Mutating a minibinder against a DUF2249 domain-containing protein

This site on a DUF2249 domain-containing protein from Burkholderiales poses a mixed chemical problem. Leucine, isoleucine and proline lie among histidines and charged side chains, so a binder has to cover hydrophobic surface without leaving polar groups buried and unpaired.

Target: MKQTVPSIQLDLRMLAPRERHPLIFSAFGELDIGQRLELISDHDPHLLRSHFQIERPGQFAWDDVERGPHTWRVAITKVAAAADTIASAGYCCGGGCGGGA

Starting design, a helical minibinder of 94 residues: SRMMYEYQARIIRRIKEFFRAGALSVQQVLDAVQYGYNYFRDYVEEMGEELDSEKVRRIISRYEELLRLLKQPNPSPEEILRKLQELIEAFRAN

Folding the sequences together gives this model.
């Protein structure tokens, strides 16, 4: 039995290039944990995936739903808030200890 | 445009910090820098005359130097860190 989680869809093909980045990250920011953002693109979004790891480390799971050659579809699921990343483990350091937000 | 420059500087600093910590491979740094470069070029194209052309040329130059370095077969991590810092400074310069 499958359960559907609510999602936001952005068709990047309908957006000006400058609009894509802010809309993607605004939409992801509004997700609850467990919800997903679905993107439709006419290009392989592998560079976006790399940027996501910089901007939202540990907060997402990336699933390639369709891999071209005409259409790329990806689902980006929010799996944690920012507090579950490196900052949440900050008071206990592997090589050195430091306080941190 | 100042808000965008500050945002970009922050992202590049995170790339530098994660790379220094061993959390990113050279290929991951290349991909993240390439994303930022493409985004910045699109931004410059759309904003046109509103931007300081000298600052834009400096930022593009630093991006391209860094991308050339990252595409070498075995780039020095210390050179990568230095070029990332130079790019940060280009975004933050007056």
């Amino acid at each position: 039995m499958k359960q559907t989680v609510p999602s936001i869809q952005l068709d990047l093909r309908m957006l000006a290039p400058r609009e894509r980045h802010p809309l993607i990250f605004s939409a992801f920011g509004e997700l609850d944990i467990g919800q997903r953002l679905e993107l439709i693109s006419d290009h392989d979004p592998h560079l976006l995936r790399s940027h996501f790891q910089i901007e939202r480390p540990g907060q997402f799971a990336w699933d390639d739903v369709e891999r071209g050659p005409h259409t790329w579809r990806v689902a980006i699921t929010k799996v944690a808030a920012a507090a579950d990343t490196i900052a949440s483990a900050g008071y206990c350091c592997g090589g050195g200890c430091g306080g941190g937000a | 445009s100042r808000m965008m420059y500050e945002y970009q500087a922050r992202i590049i600093r995170r790339i530098k910090e994660f790379f220094r910590a061993g959390a990113l491979s050279v290929q991951q740094v290349l991909d993240a820098v390439q994303y930022g470069y493409n985004y910045f070029r699109d931004y410059v194209e759309e904003m046109g005359e509103e931007l300081d052309s000298e600052k834009v040329r400096r930022i593009i130059s630093r991006y391209e130097e860094l991308l050339r370095l990252l595409k070498q077969p075995n780039p020095s991590p210390e050179e990568i860190l230095r070029k990332l810092q130079e790019l940060i400074e280009a975004f933050r310069a007056n």

All structures and outcomes here are computed, not measured, and real binding may differ.

Binder helix 1 meets target H21, H51, I54, E55 and P57, while helix 2 meets target P17, R18, H21, L47, L48 and H51. Each trial mutates the working design, the best binder so far, and is compared with it.

1. Following Y7->L and I15->V, predicted affinity decreases sharply. In the working design, binder Y7 hydrogen-bonds to target H21, H51 and E55, and binder I15 rests on target I54. The variant cannot be placed reliably. Leucine's lack of a hydroxyl is a plausible cause, though the smaller valine may contribute.

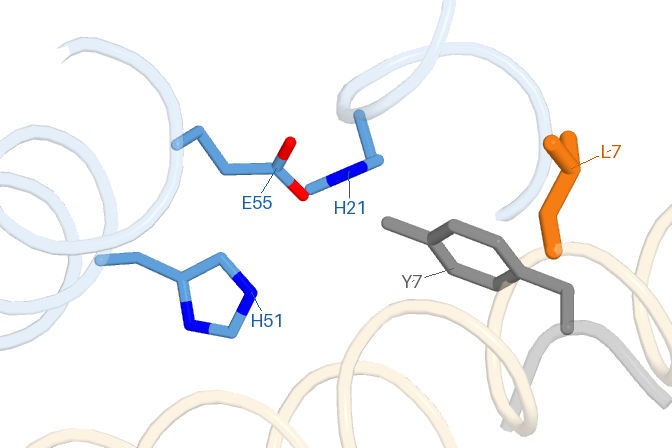
Y7->L, with the old side chain in gray, the new one in orange and target H21, H51 and E55 in blue. Here and below, any dashes link polar atoms that lie close in one sampled model; a bond that most other predictions lack is treated as absent in the text.

2. The variant with F18->S and D31->E is predicted to be a weaker binder. Serine gives up the phenylalanine's contact with target I54 and P57, and the binder shifts. Binder E31 stays against target L47 and adds a hydrogen bond to target S50, which apparently does not make up for the lost hydrophobic cover.

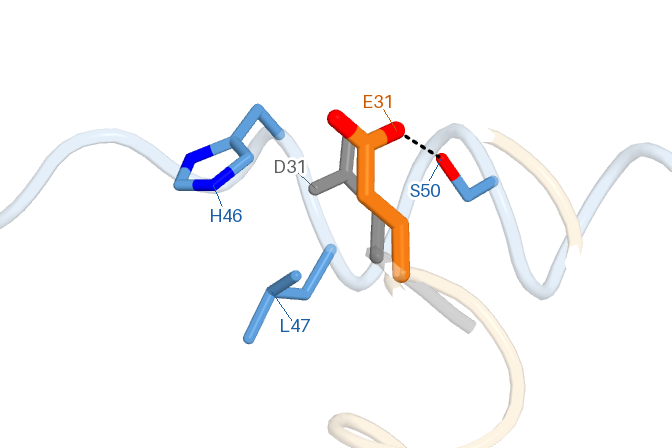
D31->E beside target H46, L47 and S50.

3. With R41->M, the binder is expected to hold the target more firmly, and the mutation enters the working design. Neither side chain at this helix 2 position touches the target consistently, so the contacts do not explain the gain.

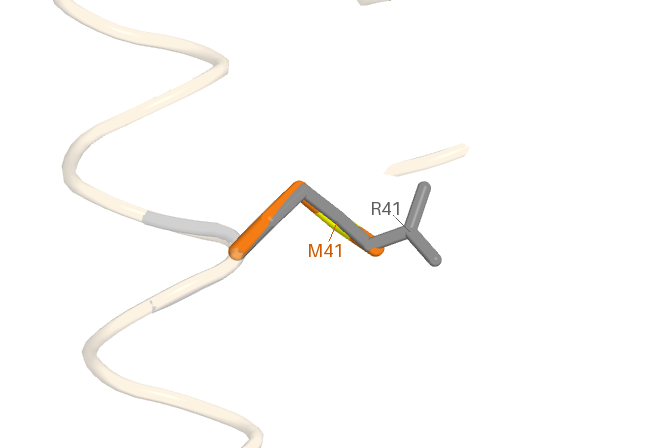
R41->M, with the old binder overlaid on the new pose and no target residue near enough to draw.

4. Computed affinity falls steeply after R10->V and R14->W in helix 1. Binder R10 has no lasting contact, whereas R14 hydrogen-bonds to the backbone of target I54 and lies against target I54 and I86. No dependable binding mode emerges, perhaps because a rigid indole cannot reproduce arginine's reach to the backbone.

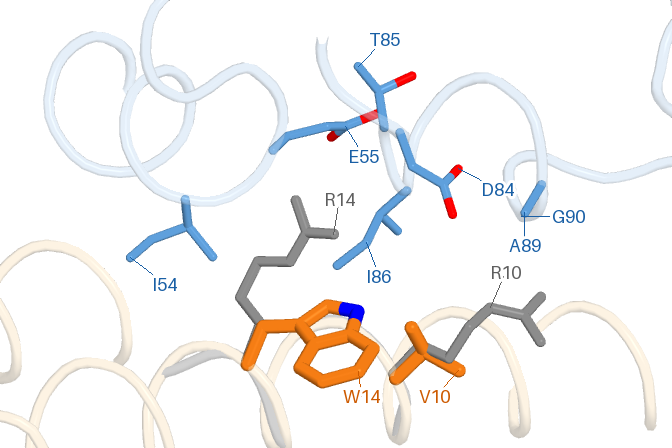
R14->W and R10->V, overlaid on the earlier pose, near target I54, E55 and I86.

5. I15->F alone gives a much weaker binder in the model. The isoleucine sits against target I54, and with phenylalanine the binder's placement becomes uncertain. Both side chains are hydrophobic, which suggests that size and shape matter at this spot on helix 1.

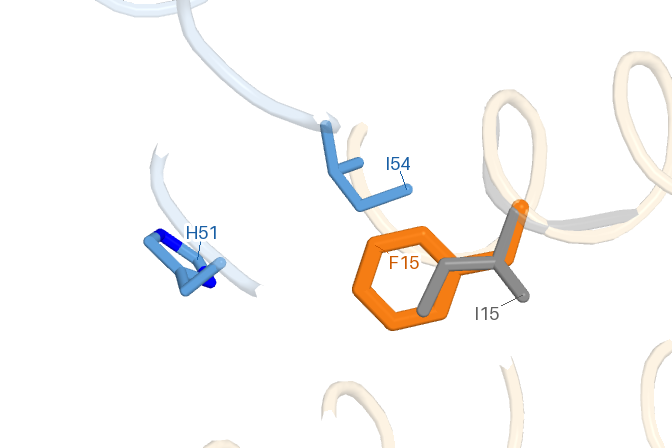
I15->F, overlaid on the earlier pose, with target H51 and I54.

6. With E46->D and K83->R, the binder is predicted to grip more firmly, and both mutations are carried forward. Binder D46 in helix 2 keeps the packing and salt bridge with target R18, position 83 in helix 4 still has no regular contact, and binder I11 gains contact with target E55. The shorter acid may seat the binder better, but neither mutation is tested alone.

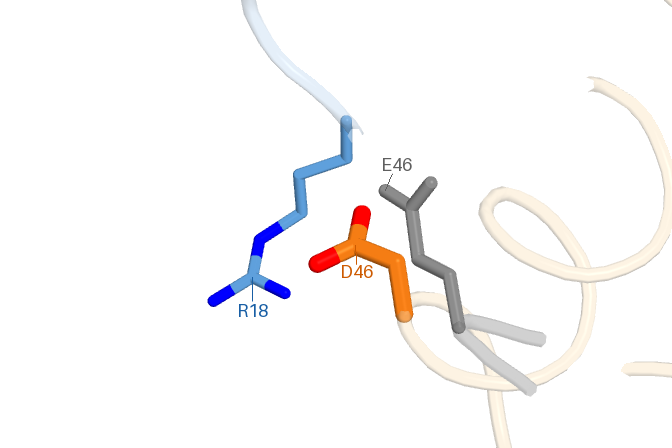
E46->D beside target R18.

7. Modelled affinity drops greatly following Y7->F and D31->T. Phenylalanine keeps the ring but lacks the hydroxyl for bonding to target H21, H51 and E55, while threonine replaces an aspartate lying on target L47. The variant has no trustworthy pose. The missing hydroxyl is a likely reason, although threonine is also a poor helix former.

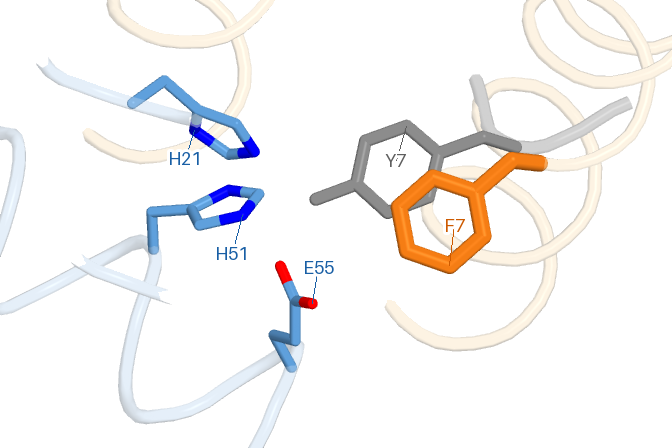
Y7->F, overlaid on the earlier pose, with target H21, H51 and E55.

8. The combination of Y7->L and R14->H is computed to be a far weaker binder. Leucine cannot make the tyrosine's hydrogen bonds, and histidine is probably too short to replace arginine at the backbone of target I54 and E55. No reliable complex is available to separate these effects.

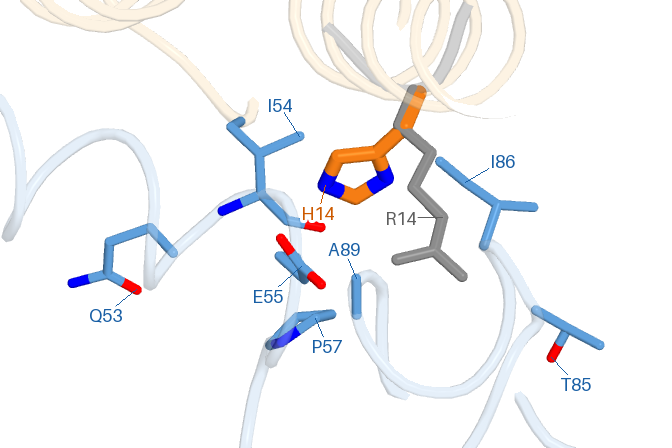
R14->H, overlaid on the earlier pose, near target Q53, I54, E55 and P57.

9. With R14->K and E17->V, the binder is expected to hold far less firmly. Binder K14 still leans on target I54 but loses the hydrogen bonds to the backbone of target I54 and E55. Binder position 17 has no stable contact either way. Positive charge alone seems a poor substitute for arginine's guanidinium, though valine could also unsettle helix 1.

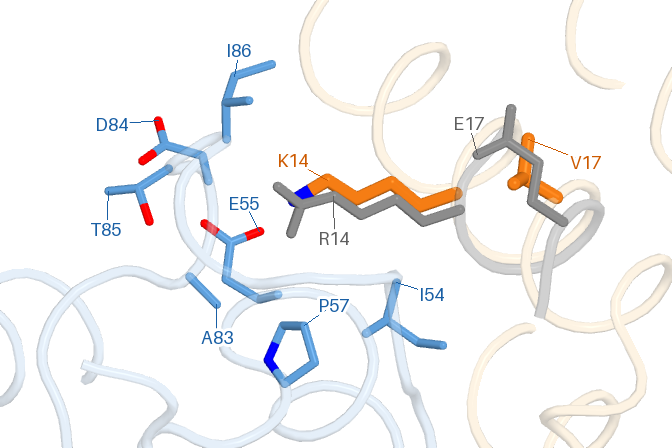
R14->K and E17->V near target I54, E55, P57 and I86.

10. Predicted affinity decreases markedly after I11->Y and Y39->M. Binder Y11 keeps contact with target H51, I54 and E55 and adds a hydrogen bond to that histidine, while binder M39 remains on target H21. Binder A32 reaches target I54, but binder R14 loses its bond to the target E55 backbone. The bulkier Y11 may disturb its neighbor, or the ring at binder position 39 may be missed.

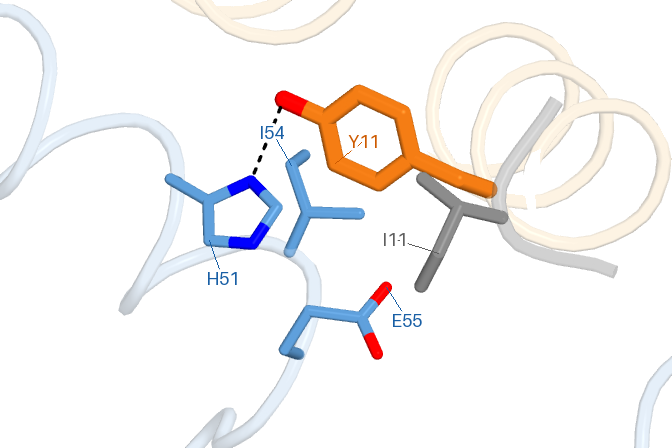
I11->Y with target H51, I54 and E55.

11. As a variant of the working design, M47->E is a weaker predicted binder. The helix 2 methionine has no persistent contact, and glutamate only grazes target R18. The binder moves, parting its I11 from target E55 and its F18 from target A89. Those losses may outweigh any added charge attraction.

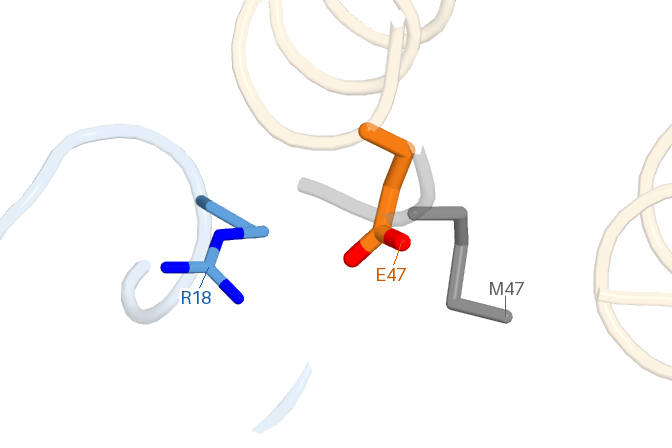
M47->E near target R18.

12. With Y7->Q and L24->I, the modelled hold is much looser. Glutamine, though polar, keeps none of the tyrosine's contacts. Binder I24, in a loop, stays on target I54 as leucine does, but binder I11 leaves that residue, and binder D31 gains a hydrogen bond to target S50. Binder position 7 appears to need tyrosine's ring and hydroxyl together.

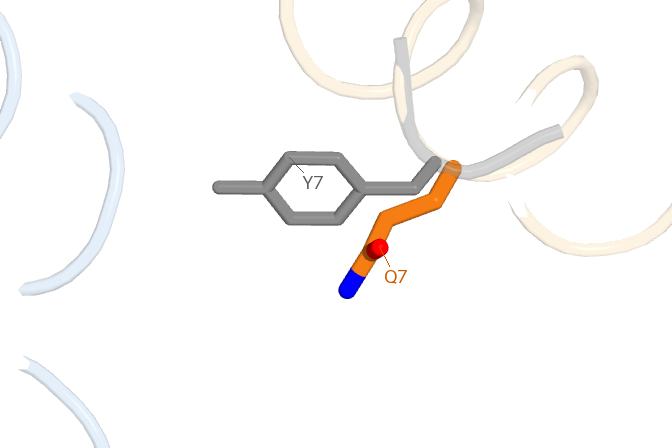
Y7->Q, with the old binder overlaid on the new pose and no target residue within drawing range.

13. Following Y39->N and D46->E, computed affinity falls by a wide margin. Binder N39 only brushes target H21, where tyrosine packs, and binder E46 touches target R18 without the salt bridge. In the shifted pose, binder F18 meets target Y91 and binder I11 leaves target E55. Since E46 does form the bridge in the starting design, loss of the ring is the likelier cause.

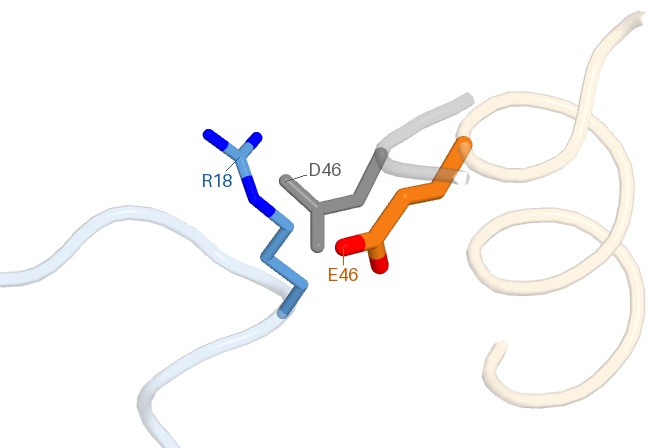
D46->E beside target R18.

14. I11->N together with Y35->R makes a far weaker binder in the prediction. Binder Y35 hydrogen-bonds to target H21 and nestles against target H21, L47, L48 and H51, while binder I11 covers target H51, I54 and E55. The variant finds no convincing placement, plausibly because an amide and a charge are costly to bury here.

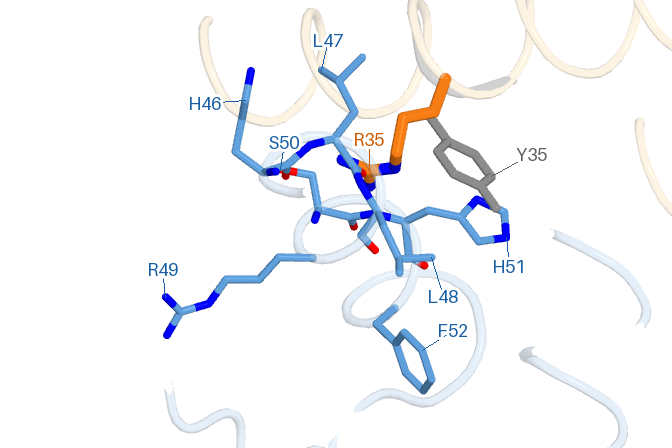
Y35->R, overlaid on the earlier pose, near target L47, L48, S50 and H51.

15. With R14->Y and Y35->T, the binder is predicted to hold much less firmly. The mutations remove the guanidinium that bonds to the target backbone and the ring that spans target H21, L47, L48 and H51. The pose is unresolved, and either loss could be responsible.

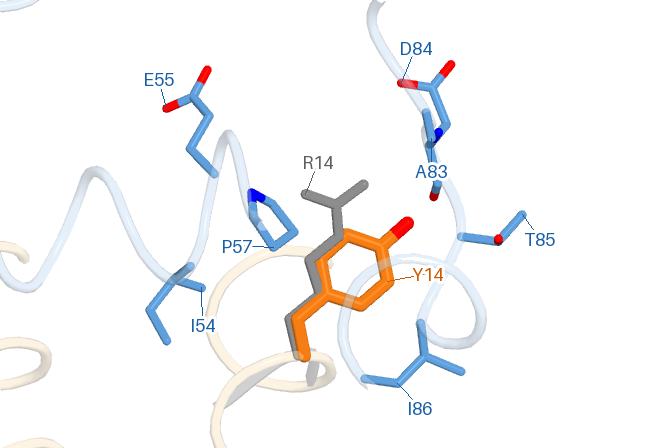
R14->Y, overlaid on the earlier pose, near target I54, E55 and P57.

16. Expected affinity is roughly maintained after E17->R and D42->Y, and the working design stays unchanged. Binder Y42 lies against target P17 and R18, which aspartate only skims, and binder A32 gains contact with target S50. Binder position 17 remains without a steady partner. The extra contact brings no clear benefit.

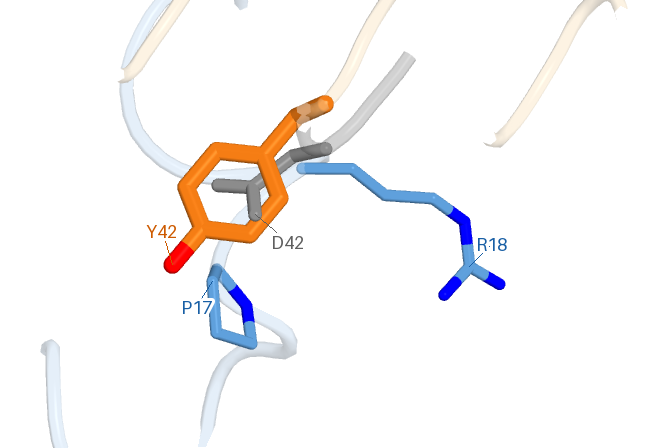
D42->Y with target P17 and R18.

17. The variant carrying I15->L and D42->W is modelled as a weaker binder. Binder L15 retains contact with target I54, and binder W42 covers target P17 and R18 more fully. As the pose moves, binder A32 meets target S50, but binder I11 leaves target I54, and binder Y7 loses its packing against target H21 and its hydrogen bond to target H51. Either new shape may be displacing helix 1.

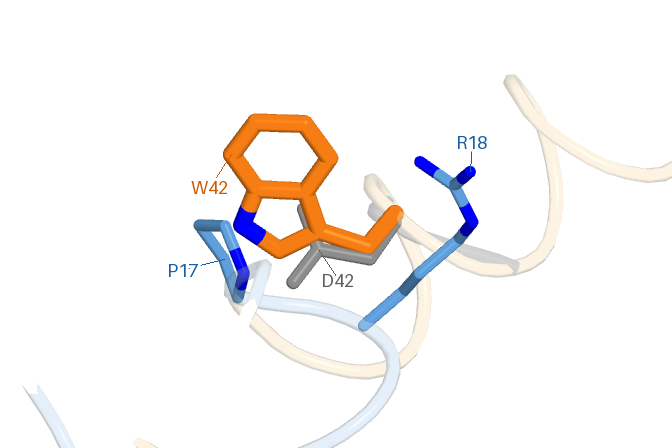
D42->W with target P17 and R18, the old binder overlaid on the new pose.

18. With E50->K, the binder is computed to hold about as firmly, and the mutation is not kept. This loop position makes no sustained contact with either charge, which may explain its tolerance. Binder F18 loses contact with target A89 at no evident cost.

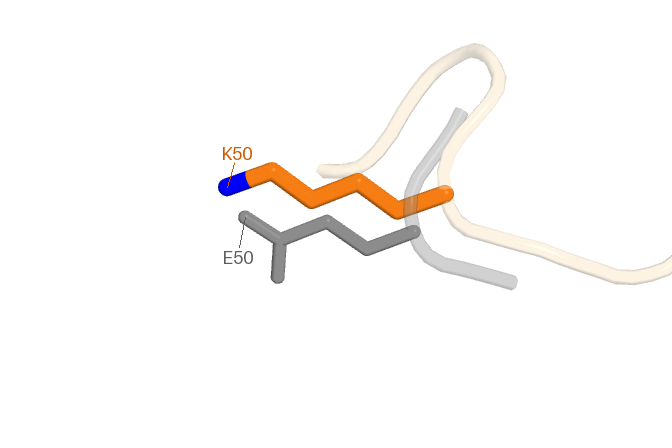
E50->K, with no target residue close enough to draw.

19. Following Q8->H and L24->V, predicted affinity increases, and both mutations join the working design. Binder position 8 in helix 1 has no consistent contact before or after. Binder V24 touches target I54 more lightly than leucine does, and binder A32 now meets target S50. A smaller loop residue may let helix 2 settle, but the gain cannot be assigned to either mutation.

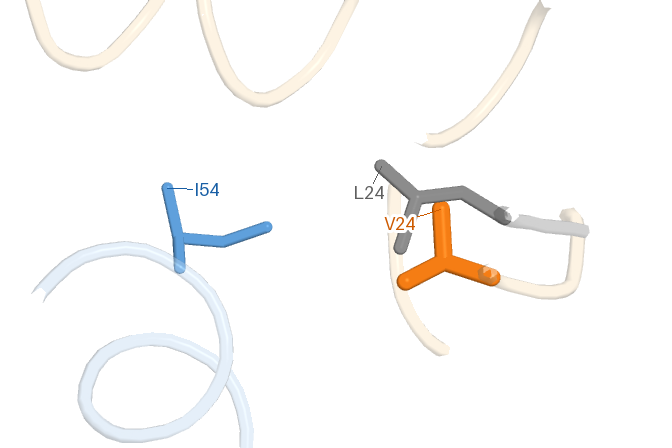
L24->V beside target I54.

The best design overall carries Q8->H, L24->V, R41->M, E46->D and K83->R. It is predicted to bind far more strongly than the start, and its interface is modelled with confidence.

Final design: SRMMYEYHARIIRRIKEFFRAGAVSVQQVLDAVQYGYNYFMDYVEDMGEELDSEKVRRIISRYEELLRLLKQPNPSPEEILRRLQELIEAFRAN

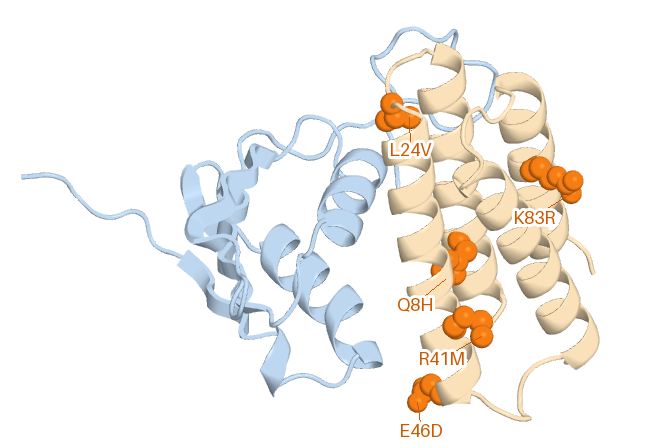
The final complex, with the target in pale blue, the binder in pale orange and side chains that differ from the start as orange spheres.

The predictions favor a binder that pairs hydrogen bonds with closely fitted hydrophobic packing. On helix 1, that means tyrosine at position 7 for target H21, H51 and E55, and arginine at 14 for the backbone of target I54 and E55. Isoleucines at 11 and 15 and phenylalanine at 18 surround target I54. On helix 2, it means tyrosine at 35 across target H21, L47, L48 and H51, tyrosine at 39 against target H21, and an acid at 46 paired with target R18. Of these positions, only 15 is tested alone, so the other preferences are inferred from contacts and paired mutations.

The predictions disfavor replacing binder Y7, R14, Y35 or Y39, putting aromatic bulk at 11 or 15, and putting small polar residues at 11 or 18. A larger ring at binder position 42 adds contact without an evident gain. The favored designs leave the central side chains intact and vary the rim of the interface or positions outside it.